Shaping a nanobody against ribonuclease Sa

The surface this nanobody covers on bacterial guanyl-specific ribonuclease Sa is mostly helical, with neighbouring loops completing the site. It mixes small hydrophobic side chains with glutamines, a threonine and charged groups.

Target sequence: MALTAASSVFLGANATARETAPSVTDQMATVSVAELPREAQRTLTLIAQGGPFPYAKDGITFGNYEKRLPKMPRGYYHEYTVPTPGARNRGARRIICGGNQRAVDPCYYTQDHYNSFERIRE

Starting nanobody: DVQLVESGGGLVQPGGSLRLSCAASGFPFSKYSLGWFRQAPGKEREFIGAIMRMISDPFYAVSEWGRFTISRDNSKNTLYLQMNSLRPEDTAVYYCAAGSRWIALRAEDYDYWGQGTLVTVSS

In silico complex, binder last:
């Protein structure tokens, strides 16, 4: 009870314990829907609609094996391509959504082929 | 006291055009997703398209074939549906709707509805 002071912020030498609360540099950045590129906004709408999707791999399970997203049961995450204008392939941009397959919250945006993510927020 | 009031419906010949208006009041117009639906006699209500509150481009139902354009004027709190190349199968009551969800593609996603305006496409 009286141990709250150090409050929340740094309790001892265990960097591991402290770096996750108050969710500092390991905290995932966010991006609002309005800030997303138009192609990503379009992909979100298609996810909510349930397709049709332009790429064969759109909607497949995303395994999160590198644990860059919150840990969830197998099959929770699905991935979708965000088209890159002018690209002849799928490019590096993706949206990953969890939960109901038509749900668009939570969703995460990557521009670097799963190396980093931003949480999509309203 | 949210209100949505459609207008601009009427009788039009095939190949003609109509512009429907939906005047809105009682809510922050720019903070809502705004959609158009229609219901032909004896049929289910059909989604036409929408302007989602956080998304730049209007979204249109696949079957629309590019004949319809949705726009809005925030200074007048008014949503528009421009319909071109009208066909008899476009005969329906047209409804505008507003919802607080940032994506709204189905009738269940909308909280407020207008009374509708009738469009009849007939020779």
């Amino acid at each position: 009870m009286a141990l709250t002071a150090a409050s929340s912020v740094f309790l001892g030498a265990n960097a591991t314990a402290r770096e996750t609360a108050p969710s500092v540099t390991d905290q995932m950045a966010t991006v609002s829907v309005a800030e997303l590129p138009r192609e990503a906004q379009r992909t979100l709408t298609l996810i909510a609609q349930g397709g049709p999707f332009p790429y064969a791999k759109d909607g497949i399970t995303f395994g999160n094996y590198e644990k860059r997203l919150p840990k969830m049961p197998r099959g929770y995450y699905h991935e979708y391509t965000v088209p890159t204008p002018g690209a002849r392939n799928r490019g590096a941009r993706r949206i990953i959504c969890g939960g109901n397959q038509r749900a668009v919250d939570p969703c995460y945006y990557t521009q670097d082929h799963y190396n980093s993510f931003e949480r999509i927020r309203e | 006291d949210v209100q949505l009031v459609e207008s601009g419906g009427g009788l039009v010949q095939p190949g003609g055009s109509l512009r429907l208006s939906c005047a809105a009041s009682g809510f922050p117009f720019s903070k809502y997703s705004l959609g158009w639906f229609r219901q032909a006699p004896g049929k289910e209500r059909e989604f036409i398209g929408a302007i989602m509150r956080m998304i730049s481009d209007p979204f249109y139902a696949v079957s629309e074939w590019g004949r319809f354009t949705i726009s809005r004027d925030n200074s007048k709190n008014t949503l528009y549906l421009q319909m071109n190349s009208l066909r008899p199968e476009d005969t329906a009551v047209y409804y505008c709707a507003a919802g607080s969800r940032w994506i709204a593609l189905r009738a269940e996603d909308y909280d407020y509805w207008g009374q509708g305006t009738l469009v009849t496409v007939s020779s």

All structures and effects on binding here are computed predictions, not laboratory measurements. Numbering runs sequentially along each chain rather than following an antibody scheme.

At the start, the binder's CDR2 pairs R53 with target E122 and D57 with target R38, while its M54, I55, S56 and F59 meet the helical surface. In CDR3, W102, I103 and L105 cover a patch around target L44, A48 and V104. Every mutation is in the binder, and each mutant is built on and compared with the best design so far, called the reference.

Is I55F+S56I positive, negative or null for affinity? Positive, the prediction says. F55 keeps the isoleucine's contact with target Q41 and also reaches target V33. I56 gives up serine's side-chain hydrogen bond to Q41, retains the backbone one, and rests against target R38 and Q41. Burying more nonpolar surface probably outweighs the lost bond, though the mutations are not tested separately. This mutant becomes the reference.

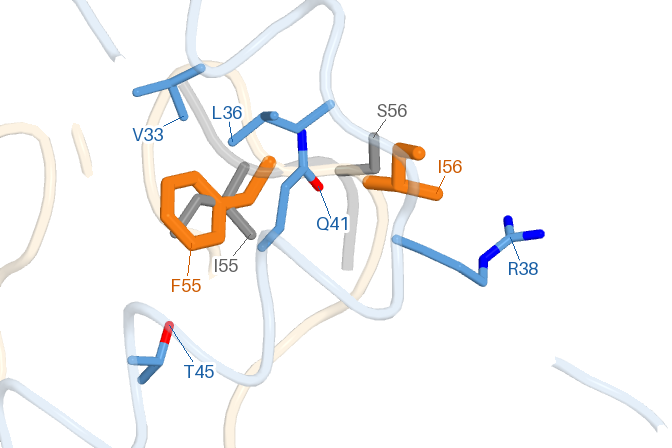
I55F+S56I near target V33, R38, Q41 and T45, with old side chains gray, new ones orange and target residues blue. The close-ups each come from a single predicted structure, whose polar contacts are dashed; the text counts only contacts that most of the models share.

What does F59N+L105F do to affinity? It lowers predicted affinity sharply. In the reference, F59 lies along target R42, T45, L46 and Q49, and L105 touches target T45, A48 and Q49. The mutant cannot be placed reliably, so its contacts are unknown. Lost hydrophobic cover at 59 or crowding at 105 could be responsible.

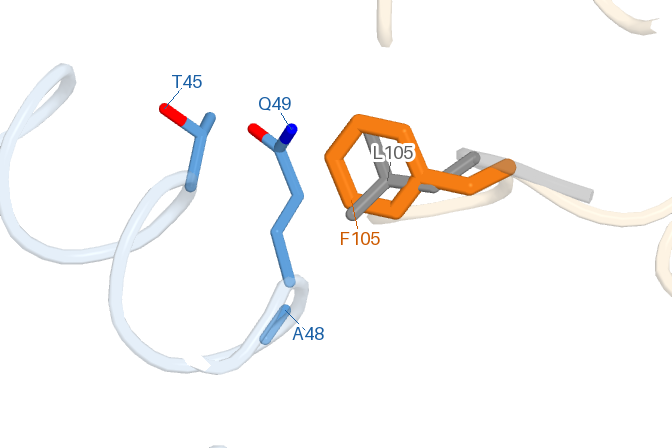
L105F beside target T45, A48 and Q49.

Does M52L+M54S leave affinity unchanged? No, predicted affinity increases. L52, like the methionine before it, only grazes target T45. S54 loses methionine's contact with target E122 but still meets target V33 and A34 and keeps a backbone hydrogen bond to target Q41. Nearby, binder F55 gains target T45, while binder F59 loses target L46. A smaller residue may let CDR2 settle differently, but neither mutation can be credited alone. Both are carried forward.

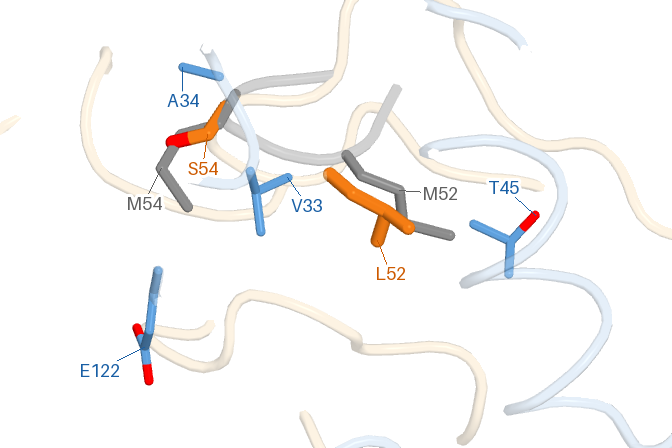
M52L+M54S with target V33, A34, T45 and E122.

Does D57E+L105R improve recognition of the target? No, modelled recognition becomes much worse, and no dependable bound arrangement emerges. D57 forms a salt bridge with target R38 in the reference, and L105 sits against target A48 and Q49. Glutamate keeps the charge but moves it outward, while arginine brings positive charge to a nonpolar contact near target R102. Either could upset the fit.

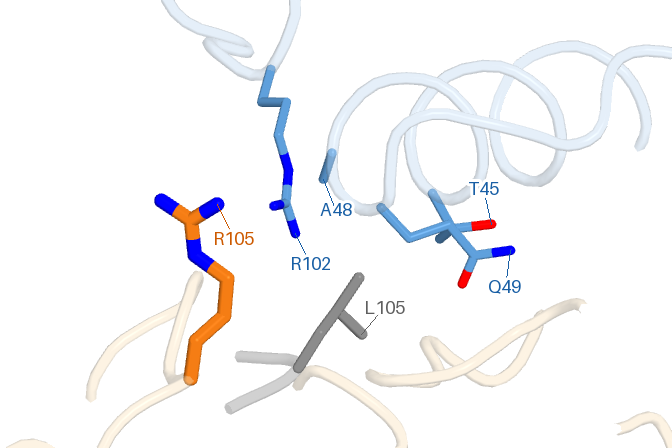
L105R among target T45, A48, Q49 and R102.

Does F55K+F59V favour or disfavour binding? It is predicted to disfavour binding strongly. Where F55 covers target V33, Q41, L44 and T45, K55 lies against target R38 and Q41, with backbone hydrogen bonds involving target L36 and Q41. V59 still touches target T45 and Q49. The binder shifts, its R53 loses the salt bridge to target E122, and its S54 lets go of V33 and Q41. The new polar bonds apparently cannot repay those losses.

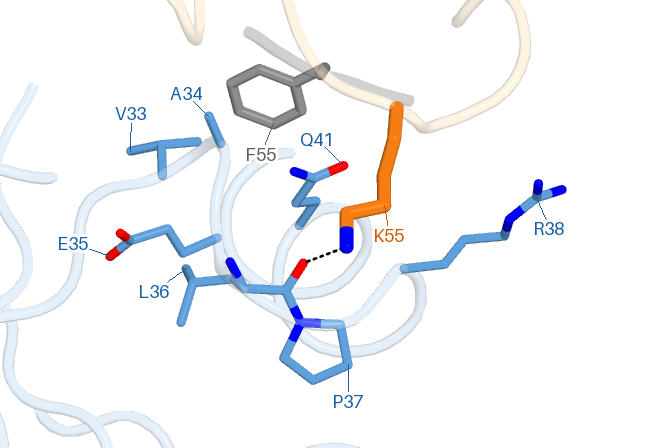
F55K with target V33, L36, R38 and Q41.

Plainly, does S54T+F59T help or harm binding? Neither, really, as modelled. T54 keeps target A34 and the backbone bond to target Q41 but loses target V33. T59 holds target T45 and releases Q49, while binder V62 picks up target Q49 and P52. These gains and losses may cancel, and the reference is unchanged.

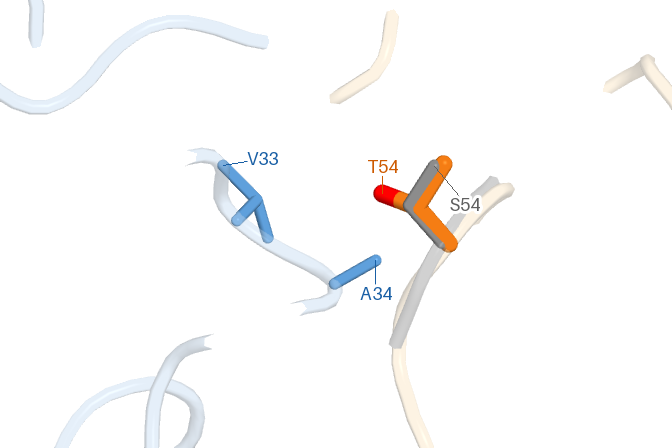
S54T next to target V33 and A34.

How would you rate F59L for affinity: positive, negative or null? Positive, by prediction. Leucine touches target T45 and Q49 just as phenylalanine does. Around it, binder D57 gains a salt bridge to target R42, framework residue Y60 gains a backbone hydrogen bond to Q49, and binder R106 is no longer near the like charge of target R102. The smaller hydrophobic side chain plausibly lets its neighbours seat better. F59L joins the reference.

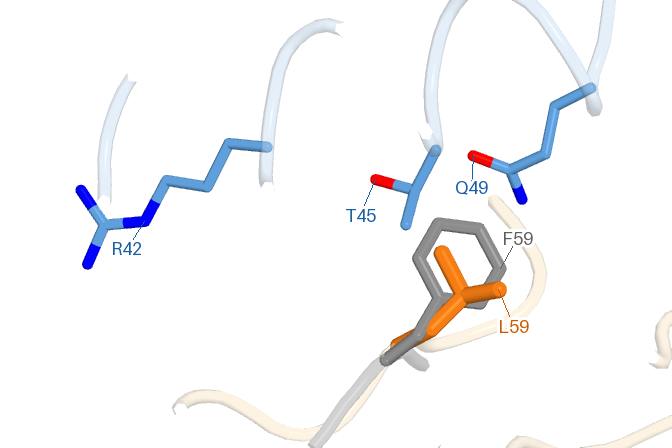
F59L alongside target R42, T45 and Q49.

What happens to affinity with S54T+I103F? It is predicted to fall steeply. In the reference, S54 meets target V33 and A34, and I103 fits against target A48 and V104; the mutant has no trustworthy placement. Since S54T is tolerated in an earlier pairing, suspicion falls on the bulky ring at 103, although that mutation is not isolated.

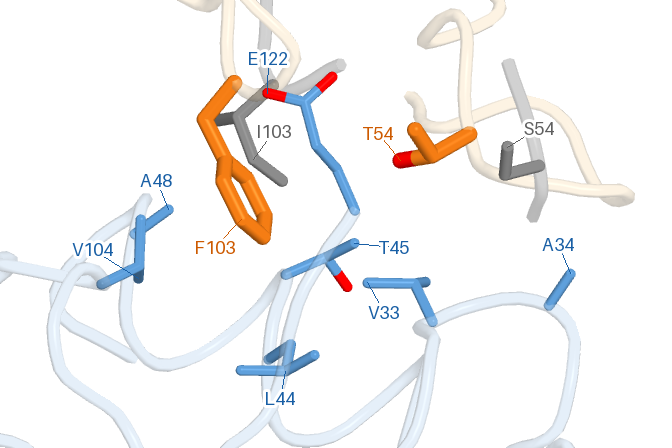
S54T+I103F with target V33, A34, L44, A48 and V104.

Does I56L+S100D leave affinity intact? Yes, computed affinity holds about steady. L56 reproduces isoleucine's contacts with target R38 and Q41, including the backbone hydrogen bond, which suggests that either isomer suits the spot. Position 100 in CDR3 makes no lasting target contact before or after. Binder S54 loses target A34 at no evident cost. Neither mutation is kept.

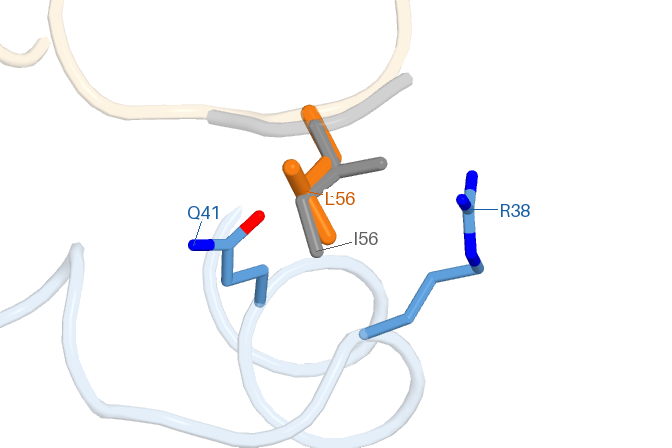
I56L beside target R38 and Q41.

Does D57N confer better recognition? No, predicted recognition worsens drastically, and the complex can no longer be modelled with confidence. D57 forms salt bridges with target R38 and R42. Asparagine is nearly the same size but neutral, so this single mutation points to the negative charge as what those arginines need.

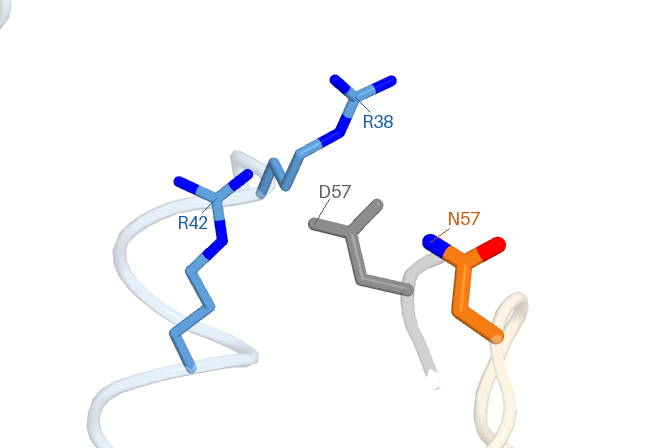
D57N with target R38 and R42.

Is binding favoured or disfavoured by S54K+F55N? Heavily disfavoured, according to the prediction, with no reliable pose to inspect. Lysine puts a long, charged chain where serine sits by target V33 and A34. Asparagine removes the ring that spans target V33, Q41, L44 and T45. Both seem poorly matched to this largely nonpolar patch, and their effects cannot be separated.

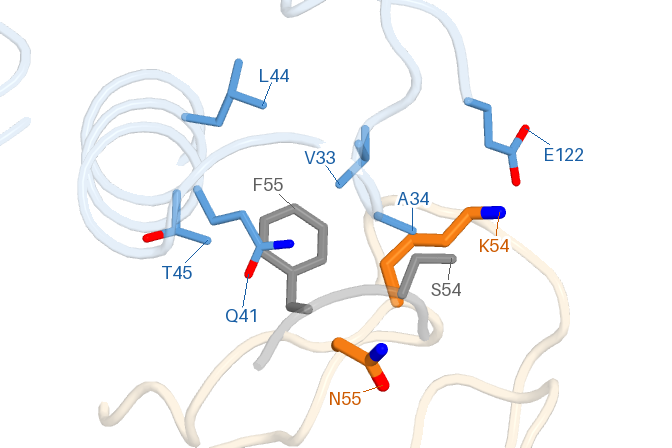
S54K+F55N laid onto the reference pose, near target V33, A34, Q41, L44 and T45.

Does L52Q+L105W help or harm? It harms predicted binding severely. Q52 loses leucine's faint touch on target T45. W105 keeps target A48 and Q49, adds a hydrogen bond to the A48 backbone and reaches target R102. However, binder R106 again approaches that arginine, binder D57 loses target R42, and binder S54 loses target A34 and Q41. The large ring may gain its local contacts by displacing the rest of the interface.

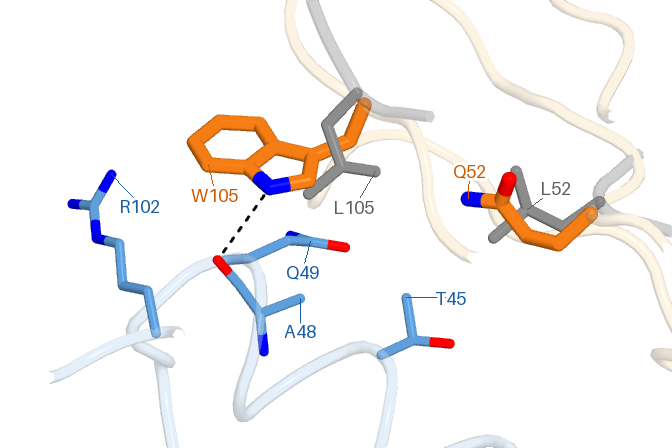
L52Q+L105W with target T45, A48, Q49 and R102.

Would you call L59F+R106K positive, negative or null for affinity? Negative, as computed. F59 touches target T45 and Q49 as leucine does, and neither residue at 106 has a stable target contact. Binder I103 gains target L44, but the links from binder D57 to target R42 and binder Y60 to Q49 disappear. Both arrived with F59L, so its reversal is the likelier cause.

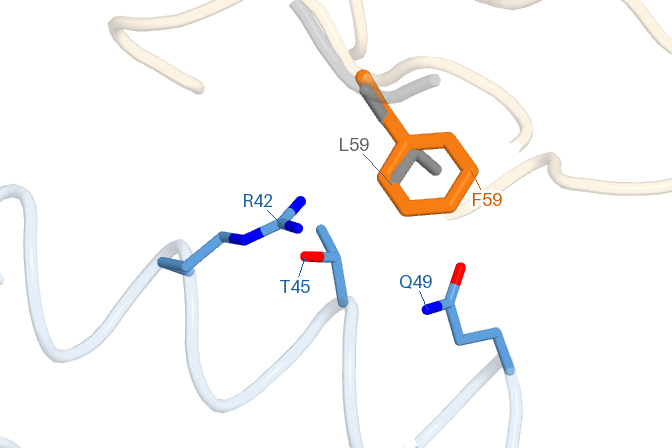
L59F near target R42, T45 and Q49.

What does I56S+L105I do to the binder's affinity? It lowers it in the model. S56 regains a side-chain hydrogen bond to target Q41 but gives up packing against that residue and target R38. I105 keeps target A48 and Q49. Binder S54 and Y60 lose their backbone bonds to the target, and S54 also leaves target A34. This fits a preference for hydrophobic bulk at 56, though altered branching at 105 may contribute.

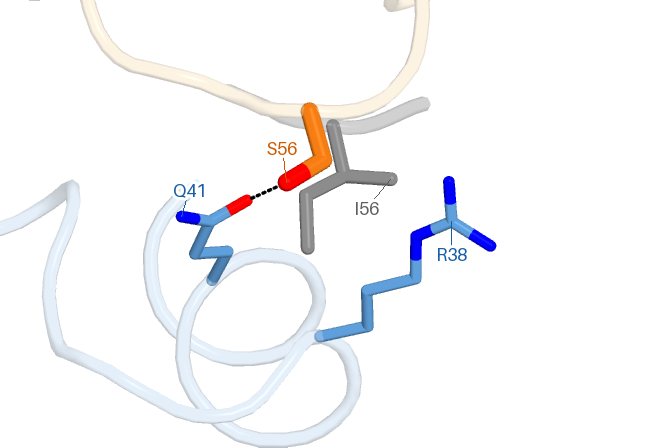
I56S next to target R38 and Q41.

Is affinity intact after F55I? No, predicted affinity drops. Isoleucine still touches target V33, Q41 and T45 but misses target L44, which phenylalanine reaches. Hydrophobic character alone seems insufficient here, and the ring's size and reach probably matter too.

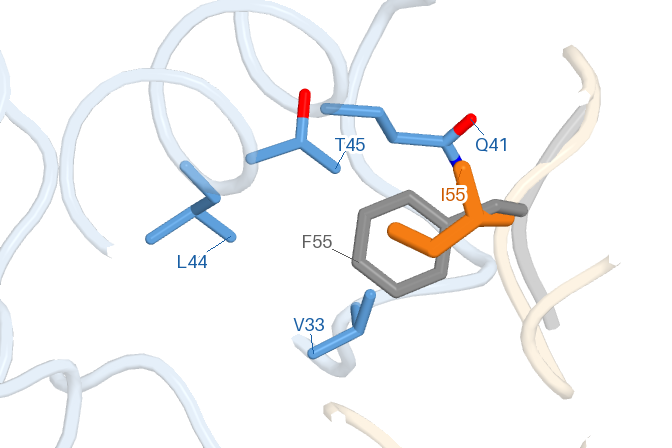
F55I among target V33, Q41, L44 and T45.

The best design of the series is the reference carrying M52L+M54S+I55F+S56I+F59L. It has a confidently modelled interface and is predicted to bind far better than the start.

Final sequence: DVQLVESGGGLVQPGGSLRLSCAASGFPFSKYSLGWFRQAPGKEREFIGAILRSFIDPLYAVSEWGRFTISRDNSKNTLYLQMNSLRPEDTAVYYCAAGSRWIALRAEDYDYWGQGTLVTVSS

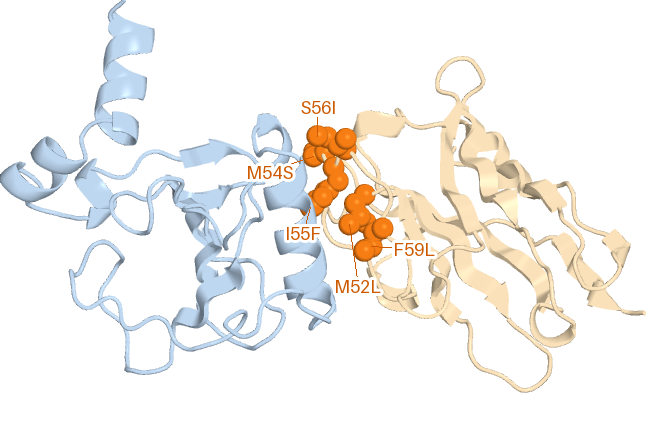
The whole final complex, with the target pale blue, the binder pale orange and side chains that differ from the start as orange spheres.

Against this target, the predictions favour a CDR2 that combines close hydrophobic fit with well-placed charge. That means an aromatic ring at binder position 55 reaching target L44, isoleucine or leucine at 56, and aspartate at 57 facing target R38 and R42. A small residue suits 54, and leucine is preferred to phenylalanine at 59. Binder R53 and W102, never varied here, contact target E122, while binder I103 and L105 provide moderate aliphatic bulk around target A48.

The predictions argue against neutralising position 57 or shrinking 55. Polar residues at 55 and larger ones at 103 or 105 also look risky, although that evidence comes from paired mutations. They favour side chains that preserve the salt bridges and the backbone hydrogen bonds to target Q41 and Q49 over those that add local contacts at their expense.